A binder for this site has to satisfy two kinds of chemistry at once. The target offers greasy and aromatic side chains that reward close packing, and set among them are acidic and basic groups that reward a matching opposite charge and punish a like one. A side chain that suits one patch can be wrong a single helical turn away.

The target is a putative addiction module antidote protein from Bacteria, and the sequence used may be only one domain of it. Antidotes of this kind neutralize a partner toxin made by the same cell.

Target sequence: MKRTKSFRKSLIKSLKDPVEAAGYLNAVLAEGDVALLLEALRDVAEAQRGIARLARRAKLNRANLYQMLSAHGNPRVHSLESVLKAFGLKIGVLPDPKSTHHRKAA

The starting binder is a 68-residue minibinder.

Starting design: MPIGNQRPEDEDGLIMEFKAERETIIVRVDGKELVIPMKTEVTAENLSTQYQVAFRRAELRLEQEAAQ

Here is the predicted structure of the unmutated complex.
């Protein structure tokens, strides 16, 4: 476990920018893994001044927010929307791209 | 039995970013090599983001294994 902190510091620094945070969260969502999404939301929250500030901006109880974003959390959609709005983001739905090669046959 | 050390040490990081048909990113986390399939194409513009996602997914997988 010798380089995980270096990766995390770099990640957190990049996520301070809302454009980078949206890209990261969207990339995570494309993977379809809820546990990964919850972890990614914690990463963005840390980058944007921590869970306590997020709880105030989203009007959520701090303890609930920690549990909601834990590895086994199961947040309600309203809670997710409140969190994303506090990040300056919103939920959108996109068509799923085809499972094609990274380059289409010409 | 594996022949020839495939990776130098336990250095974390990106090993490989894609494979045919589906994008695959290979990362090393805590001395383990993990092959992370990606549903989004890896490009020069999104490589940094895709690597971040793959690395975090690898970390989560290892944490879940340890918690069992």
């Amino acid at each position: 476990m010798k380089r995980t902190k270096s990766f995390r510091k770099s990640l957190i620094k990049s996520l301070k920018d809302p454009v980078e945070a949206a890209g990261y969260l969207n990339a995570v969502l494309a993977e379809g893994d809820v546990a990964l999404l919850l972890e990614a939301l914690r990463d963005v929250a840390e980058a944007q001044r921590g869970i306590a500030r997020l709880a105030r901006r989203a009007k959520l109880n701090r303890a609930n927010l920690y549990q909601m974003l834990s590895a086994h959390g199961n947040p309600r959609v309203h809670s997710l929307e409140s969190v994303l709005k506090a990040f300056g983001l919103k939920i959108g739905v996109l068509p799923d791209p085809k499972s094609t090669h990274h380059r289409k046959a010409a | 039995m594996p022949i020839g050390n495939q990776r130098p040490e336990d250095e974390d990081g990106l090993i490989m970013e894609f494979k045919a048909e589906r994008e695959t990113i290979i990362v090393r986390v805590d001395g383990k090599e993990l092959v992370i399939p990606m549903k989004t194409e890896v490009t020069a513009e999104n490589l940094s983001t895709q690597y971040q996602v793959a690395f975090r997914r690898a970390e989560l997988r290892l944490e879940q294994e340890a918690a069992q």

On the target, the greasy part of the site includes F7, L11, Y24, A27, V28, A35 and L36. The acidic part includes E20, E31, D33, E39 and D43, while K5 and R8 are basic. All structures here are computed models, and whether a change helps, hurts or leaves binding alone is likewise a computed judgement, not a measurement. The starting design has no modelled pose that can be trusted, so its contacts are unknown. Each variant below is compared with the best design so far.

**V53L**

V53 sits on the binder's helix, and the change makes it leucine. For binding to the target, V53L is predicted to be harmful, so the starting design stays the best so far. Neither version has a trustworthy pose. Leucine is larger than valine and just as greasy, so the likelier problem is lack of room.

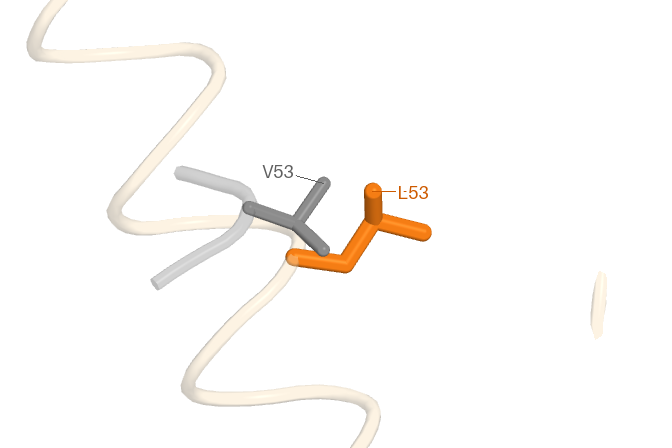
V53L with the old side chain in gray and the new one in orange; target residues would be blue, but none is close enough to be drawn. In every panel, a dashed line is a polar contact in that particular model; only those that persist from model to model count as bonds in the text.

**E59Q**

E59, also on the binder's helix, becomes glutamine. Compared with the best design so far, the binder carrying E59Q shows no change in predicted affinity, and it is not carried forward. The swap removes a negative charge but keeps size and polarity, which suggests the charge matters little here. No reliable pose is available to check this.

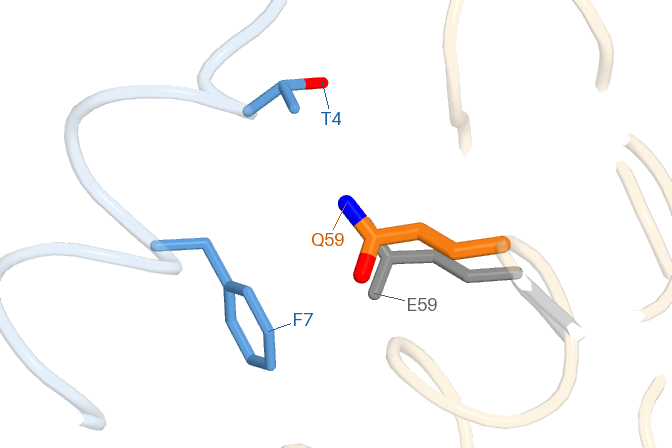
E59Q on the binder's helix, with target residues T4 and F7.

**D12E and V53M**

D12, in a binder loop, becomes glutamate, and V53 becomes methionine. Computationally, the binder carrying both changes binds unfavorably compared with the best design so far, which remains the starting design. D12E keeps the charge, whereas V53M again puts a longer side chain on the helix. Size at 53 may be the trouble, but the pair can't be separated.

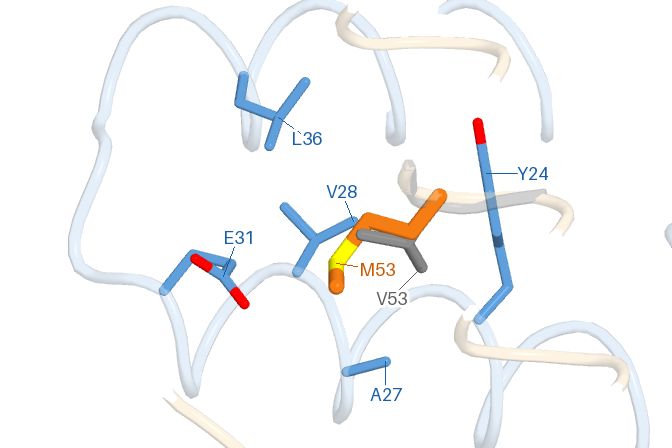
V53M beside target residues Y24, A27, V28, E31 and L36.

**E11G**

E11 lies in a binder loop, and glycine removes its whole side chain. For binding to the target, E11G is predicted to be inconsequential, and the best design so far is unchanged. The glutamate's charge probably does little for binding, though the pose is too uncertain to show what it faces.

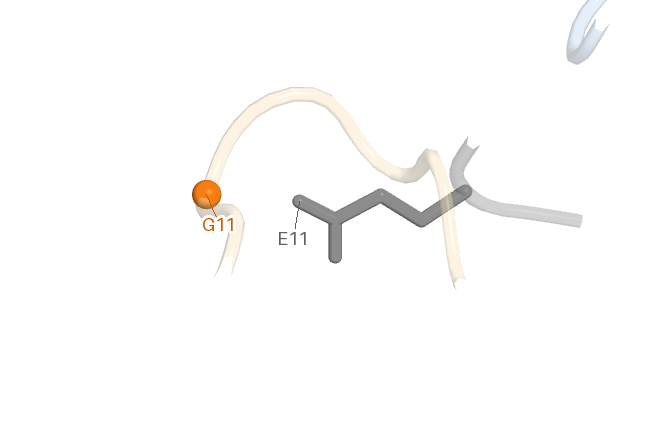
E11G in the binder's loop, with no target residue close enough to be drawn.

**K39L and R56Q**

K39, in a loop, becomes leucine, and R56, on the helix, becomes glutamine. Compared with the best design so far, this binder shows a predicted loss of affinity and is set aside. Each change removes a positive charge, a plausible handicap against a site rich in acidic residues. Which loss matters more is unknown.

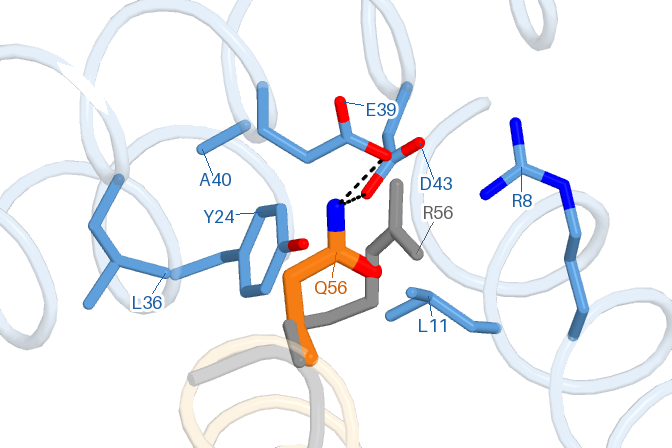
R56Q near target residues R8, L11, Y24, L36, E39, A40 and D43.

**D12Q, V53Q and L60Y**

The loop residue D12 and the helix residue V53 both become glutamine, and L60, further along the helix, becomes tyrosine. Computationally, this binder binds unfavorably compared with the best design so far, which stays in place. V53Q swaps a compact greasy side chain for a longer polar one, a likely poor trade beside a greasy surface. With three changes together, none can be blamed alone.

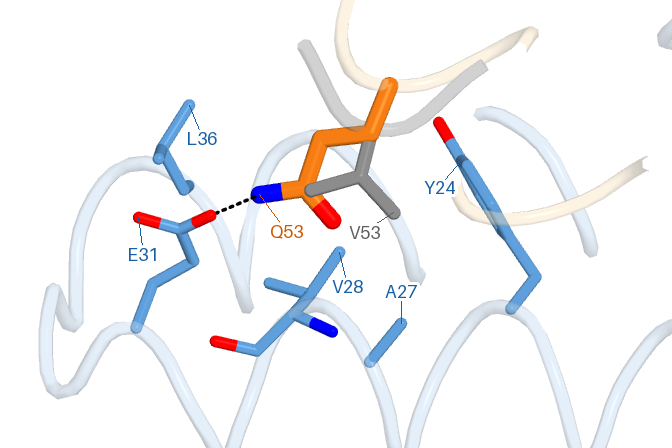
V53Q beside target residues Y24, A27, V28, E31 and L36.

**L60W**

Here L60 alone changes, to tryptophan. For binding to the target, L60W is predicted to be harmful, and leucine is kept. Both side chains are greasy, so the much greater bulk of tryptophan is the likelier problem. The contacts themselves can't be read with confidence.

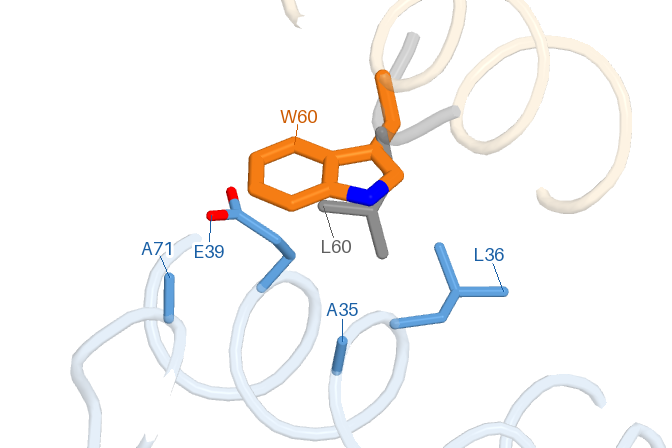
L60W near target residues A35, L36, E39 and A71.

**T49G and Q52L**

Both positions are on the binder's helix: T49 becomes glycine and Q52 becomes leucine. Compared with the best design so far, the binder carrying them shows a predicted loss of affinity and is not kept. Glycine tends to loosen a helix, which may contribute, but Q52L also gives up a polar group, and the two effects are not separated.

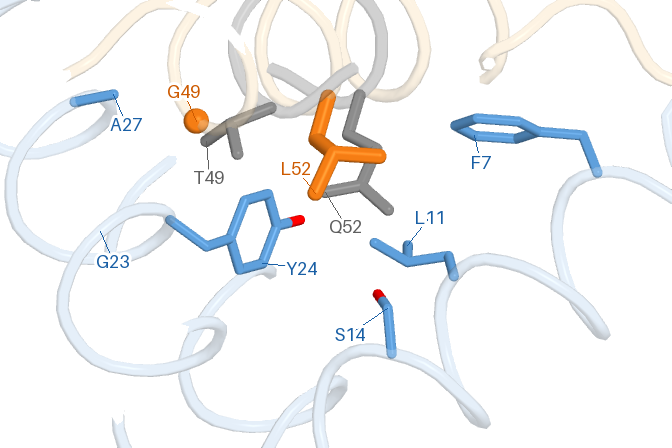
T49G and Q52L near target residues F7, L11, S14, G23, Y24 and A27.

**D30F and R56H**

D30, in a loop, becomes phenylalanine, and R56 on the helix becomes histidine. Computationally, this binder binds unfavorably compared with the best design so far, still the starting design. Histidine is mostly uncharged at neutral pH, so a weakened positive charge at 56 may again be costly. D30F could share the blame.

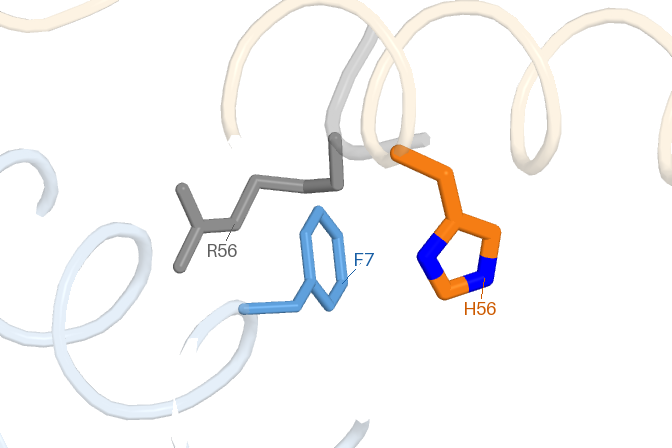
R56H on the binder's helix, with target residue F7.

**D30S and P37H**

Two loop residues change: D30 to serine and P37 to histidine. For binding to the target, the pair is predicted to be inconsequential, and neither is carried forward. Without a dependable pose, the simplest reading is that neither original side chain is essential, although opposing effects could cancel.

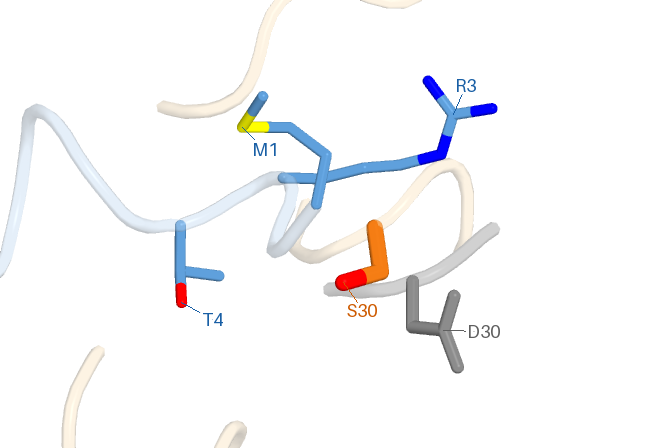
D30S near target residues M1, R3 and T4.

**L60I**

L60 on the helix becomes isoleucine. Compared with the best design so far, the binder carrying L60I shows no change in predicted affinity, and leucine stays. The two side chains match in size and greasiness, which probably explains the tie.

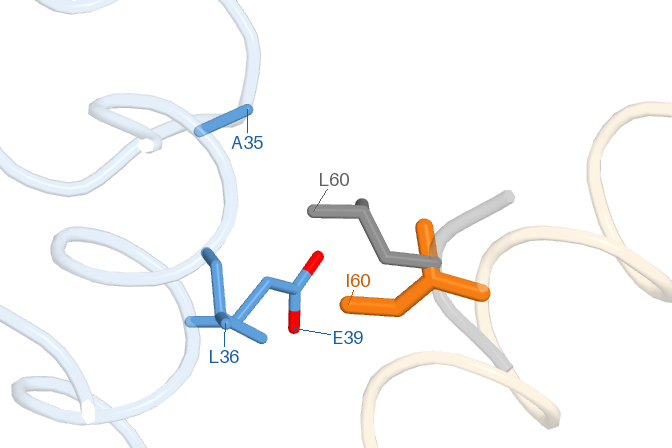
L60I near target residues A35, L36 and E39.

**E11S**

E11 in the loop becomes serine, small and uncharged. Computationally, the binder carrying E11S binds comparably to the best design so far, which is retained. As with glycine here, losing the negative charge appears to cost nothing.

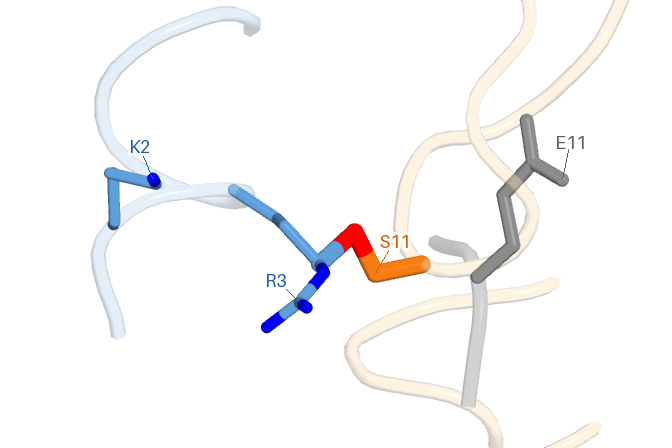
E11S near target residues K2 and R3.

**Q52K**

Q52 on the binder's helix becomes lysine. For binding to the target, Q52K is predicted to be beneficial, and it is carried forward. The pose can now be read: K52 forms a salt bridge with the target's E20, hydrogen bonds to S14 and packs against L11 and Y24. Lysine probably suits the spot because its long chain can lie on greasy residues while its charge meets an acid.

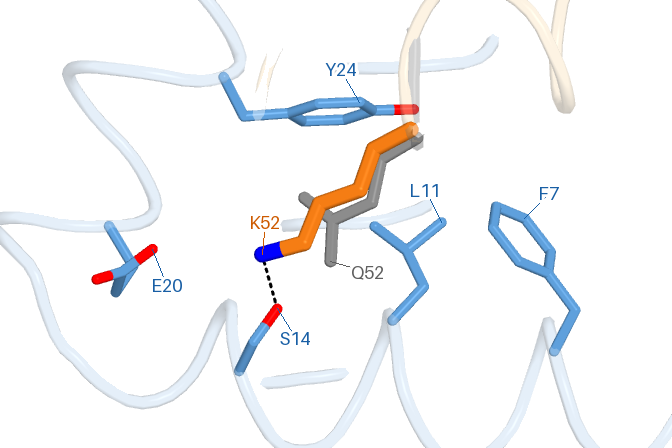
Q52K among target residues F7, L11, S14, E20 and Y24.

**M1Q, I15T and P37K**

M1, in a loop, becomes glutamine; I15, in a strand, becomes threonine; P37, in a loop, becomes lysine. Compared with the best design so far, this binder shows a predicted gain in affinity, and all three changes are kept. Positions 1 and 15 have no lasting contact with the target before or after, and position 37 only grazes E31 in both versions. Elsewhere, the binder's R56 newly packs on L11. These contacts don't explain the gain or say which change earns it.

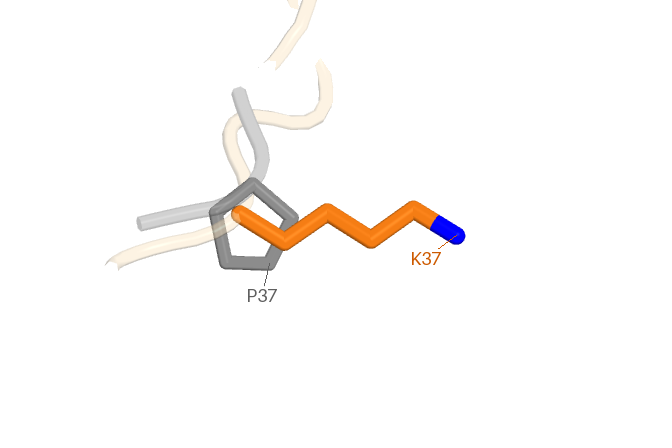
P37K in the binder's loop, with no target residue close enough to be drawn.

**E41K**

E41, in a binder loop, becomes lysine, reversing its charge. Computationally, the binder carrying E41K binds favorably compared with the best design so far and replaces it. Neither side chain holds a steady contact with the target, though the binder's F55 now packs on R8. A positive charge may help at a distance near so many acids, but the contacts don't demonstrate it.

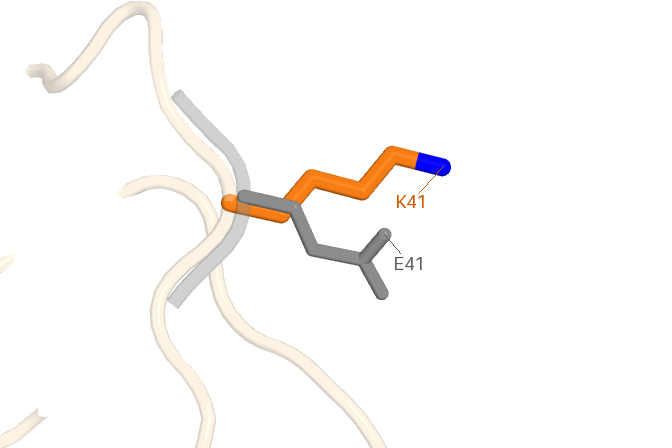
E41K in the binder's loop, with no target residue close enough to be drawn.

**E11S and A20P**

E11S returns on the newer background, joined by A20P in another loop. For binding to the target, the pair is predicted to be beneficial, and both are carried forward. S11 makes only a light contact with the target's S6, and P20 makes none that lasts. Elsewhere, L14 and M16 gain packing on F7, and K39's side chain gains a hydrogen bond to E31's backbone. In exchange, backbone hydrogen bonds from K39 and T40 to E31 disappear, as does V53's packing on V28. E11S alone was neutral on the starting design, so A20P or the newer background may matter more; proline's stiffness is one possible reason.

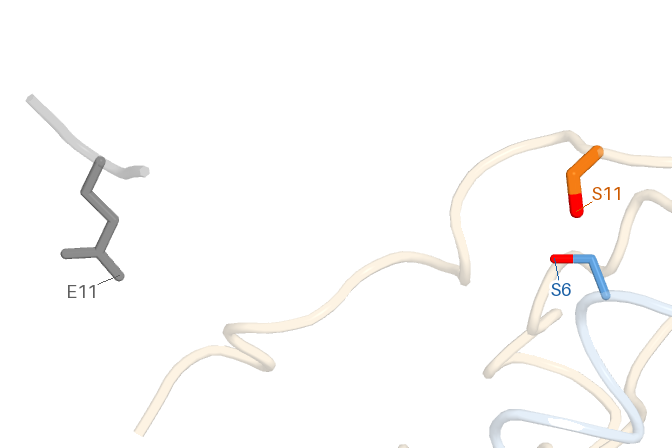
E11S near target residue S6.

**P8I and T15V**

Both positions lie in binder strands: P8 becomes isoleucine and T15 becomes valine. Compared with the best design so far, this binder shows a predicted gain in affinity, and both changes are kept. P8 packs on the target's F7, while I8 only brushes it, and position 15 still has no steady contact. The side chain of D10 does gain a hydrogen bond to F7's backbone. Isoleucine and valine both favor strands, so a better-formed strand may help, but the credit can't be divided.

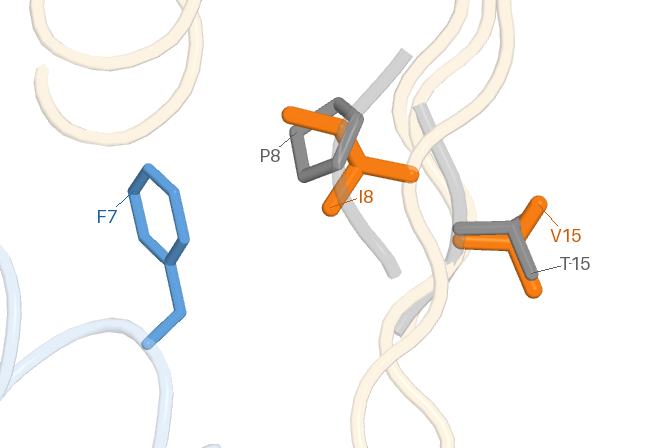
P8I and T15V near target residue F7.

**M38F**

M38, in a binder loop, becomes phenylalanine. Computationally, the binder carrying M38F binds favorably compared with the best design so far and takes its place. M38 only skims the target's E31, whereas F38 packs against it. K39 regains a backbone hydrogen bond to E31, and R56 packs on L36. The costs are V53's packing on E31 and R56's salt bridge with E39. The broad aromatic ring probably covers E31 better than methionine does.

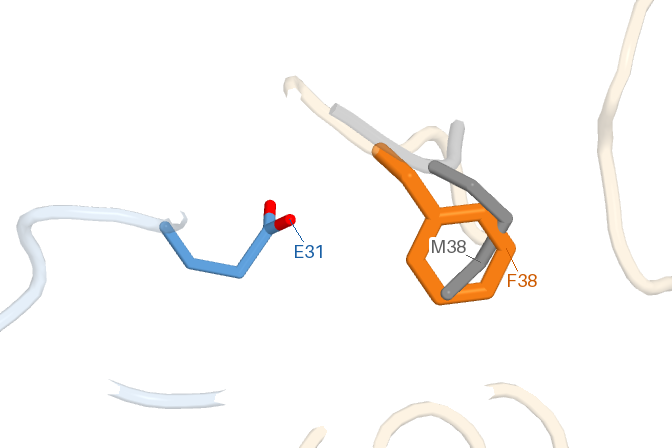
M38F beside target residue E31.

**Overall best design**

The M38F variant, with every change carried forward before it, is the best overall. It is predicted to bind far better than the starting design, and its modelled interface is confident.

Final design: QPIGNQRIEDSDGLVMEFKPERETIIVRVDGKELVIKFKTKVTAENLSTQYKVAFRRAELRLEQEAAQ

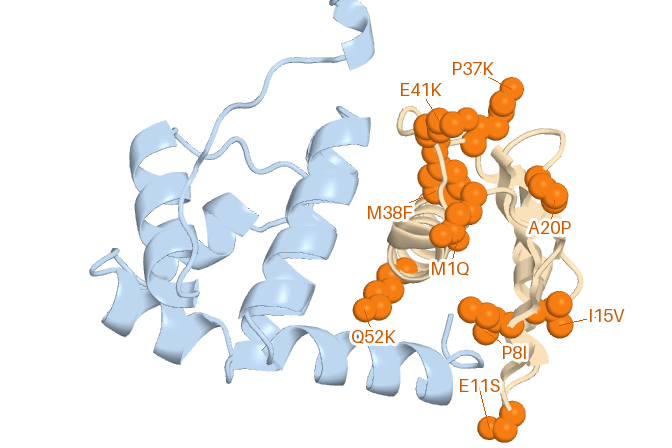
The whole final complex, with the target in pale blue, the binder in pale orange and the side chains that differ from the start as orange spheres.

**What this target wants from a binder**

The predictions favor a greasy cluster around the target's F7, supplied by the binder's I8, L14, M16 and F55, with D10 hydrogen bonding to F7's backbone. Position 52 does best with a long, positively charged side chain that reaches E20 while resting on L11 and Y24. Leucine there fares worse, though only alongside T49G.

Position 53, which faces Y24 and A27, favors compact valine. Leucine alone is worse, and methionine and glutamine also fail, each in company. Position 60 packs on A35 and L36 and accepts leucine or isoleucine, but not tryptophan.

Around the acids, positive charge looks valuable: R56 pairs with D43, and R57 with E31 and D33. Both variants that weaken the charge at 56 are worse, though each carries a second change. At E31, an aromatic at 38 beside K39 is favored. Positions 11 and 59 can lose their negative charge without predicted cost. The things to avoid are extra bulk at 53 and 60 and the loss of positive charge facing the acids.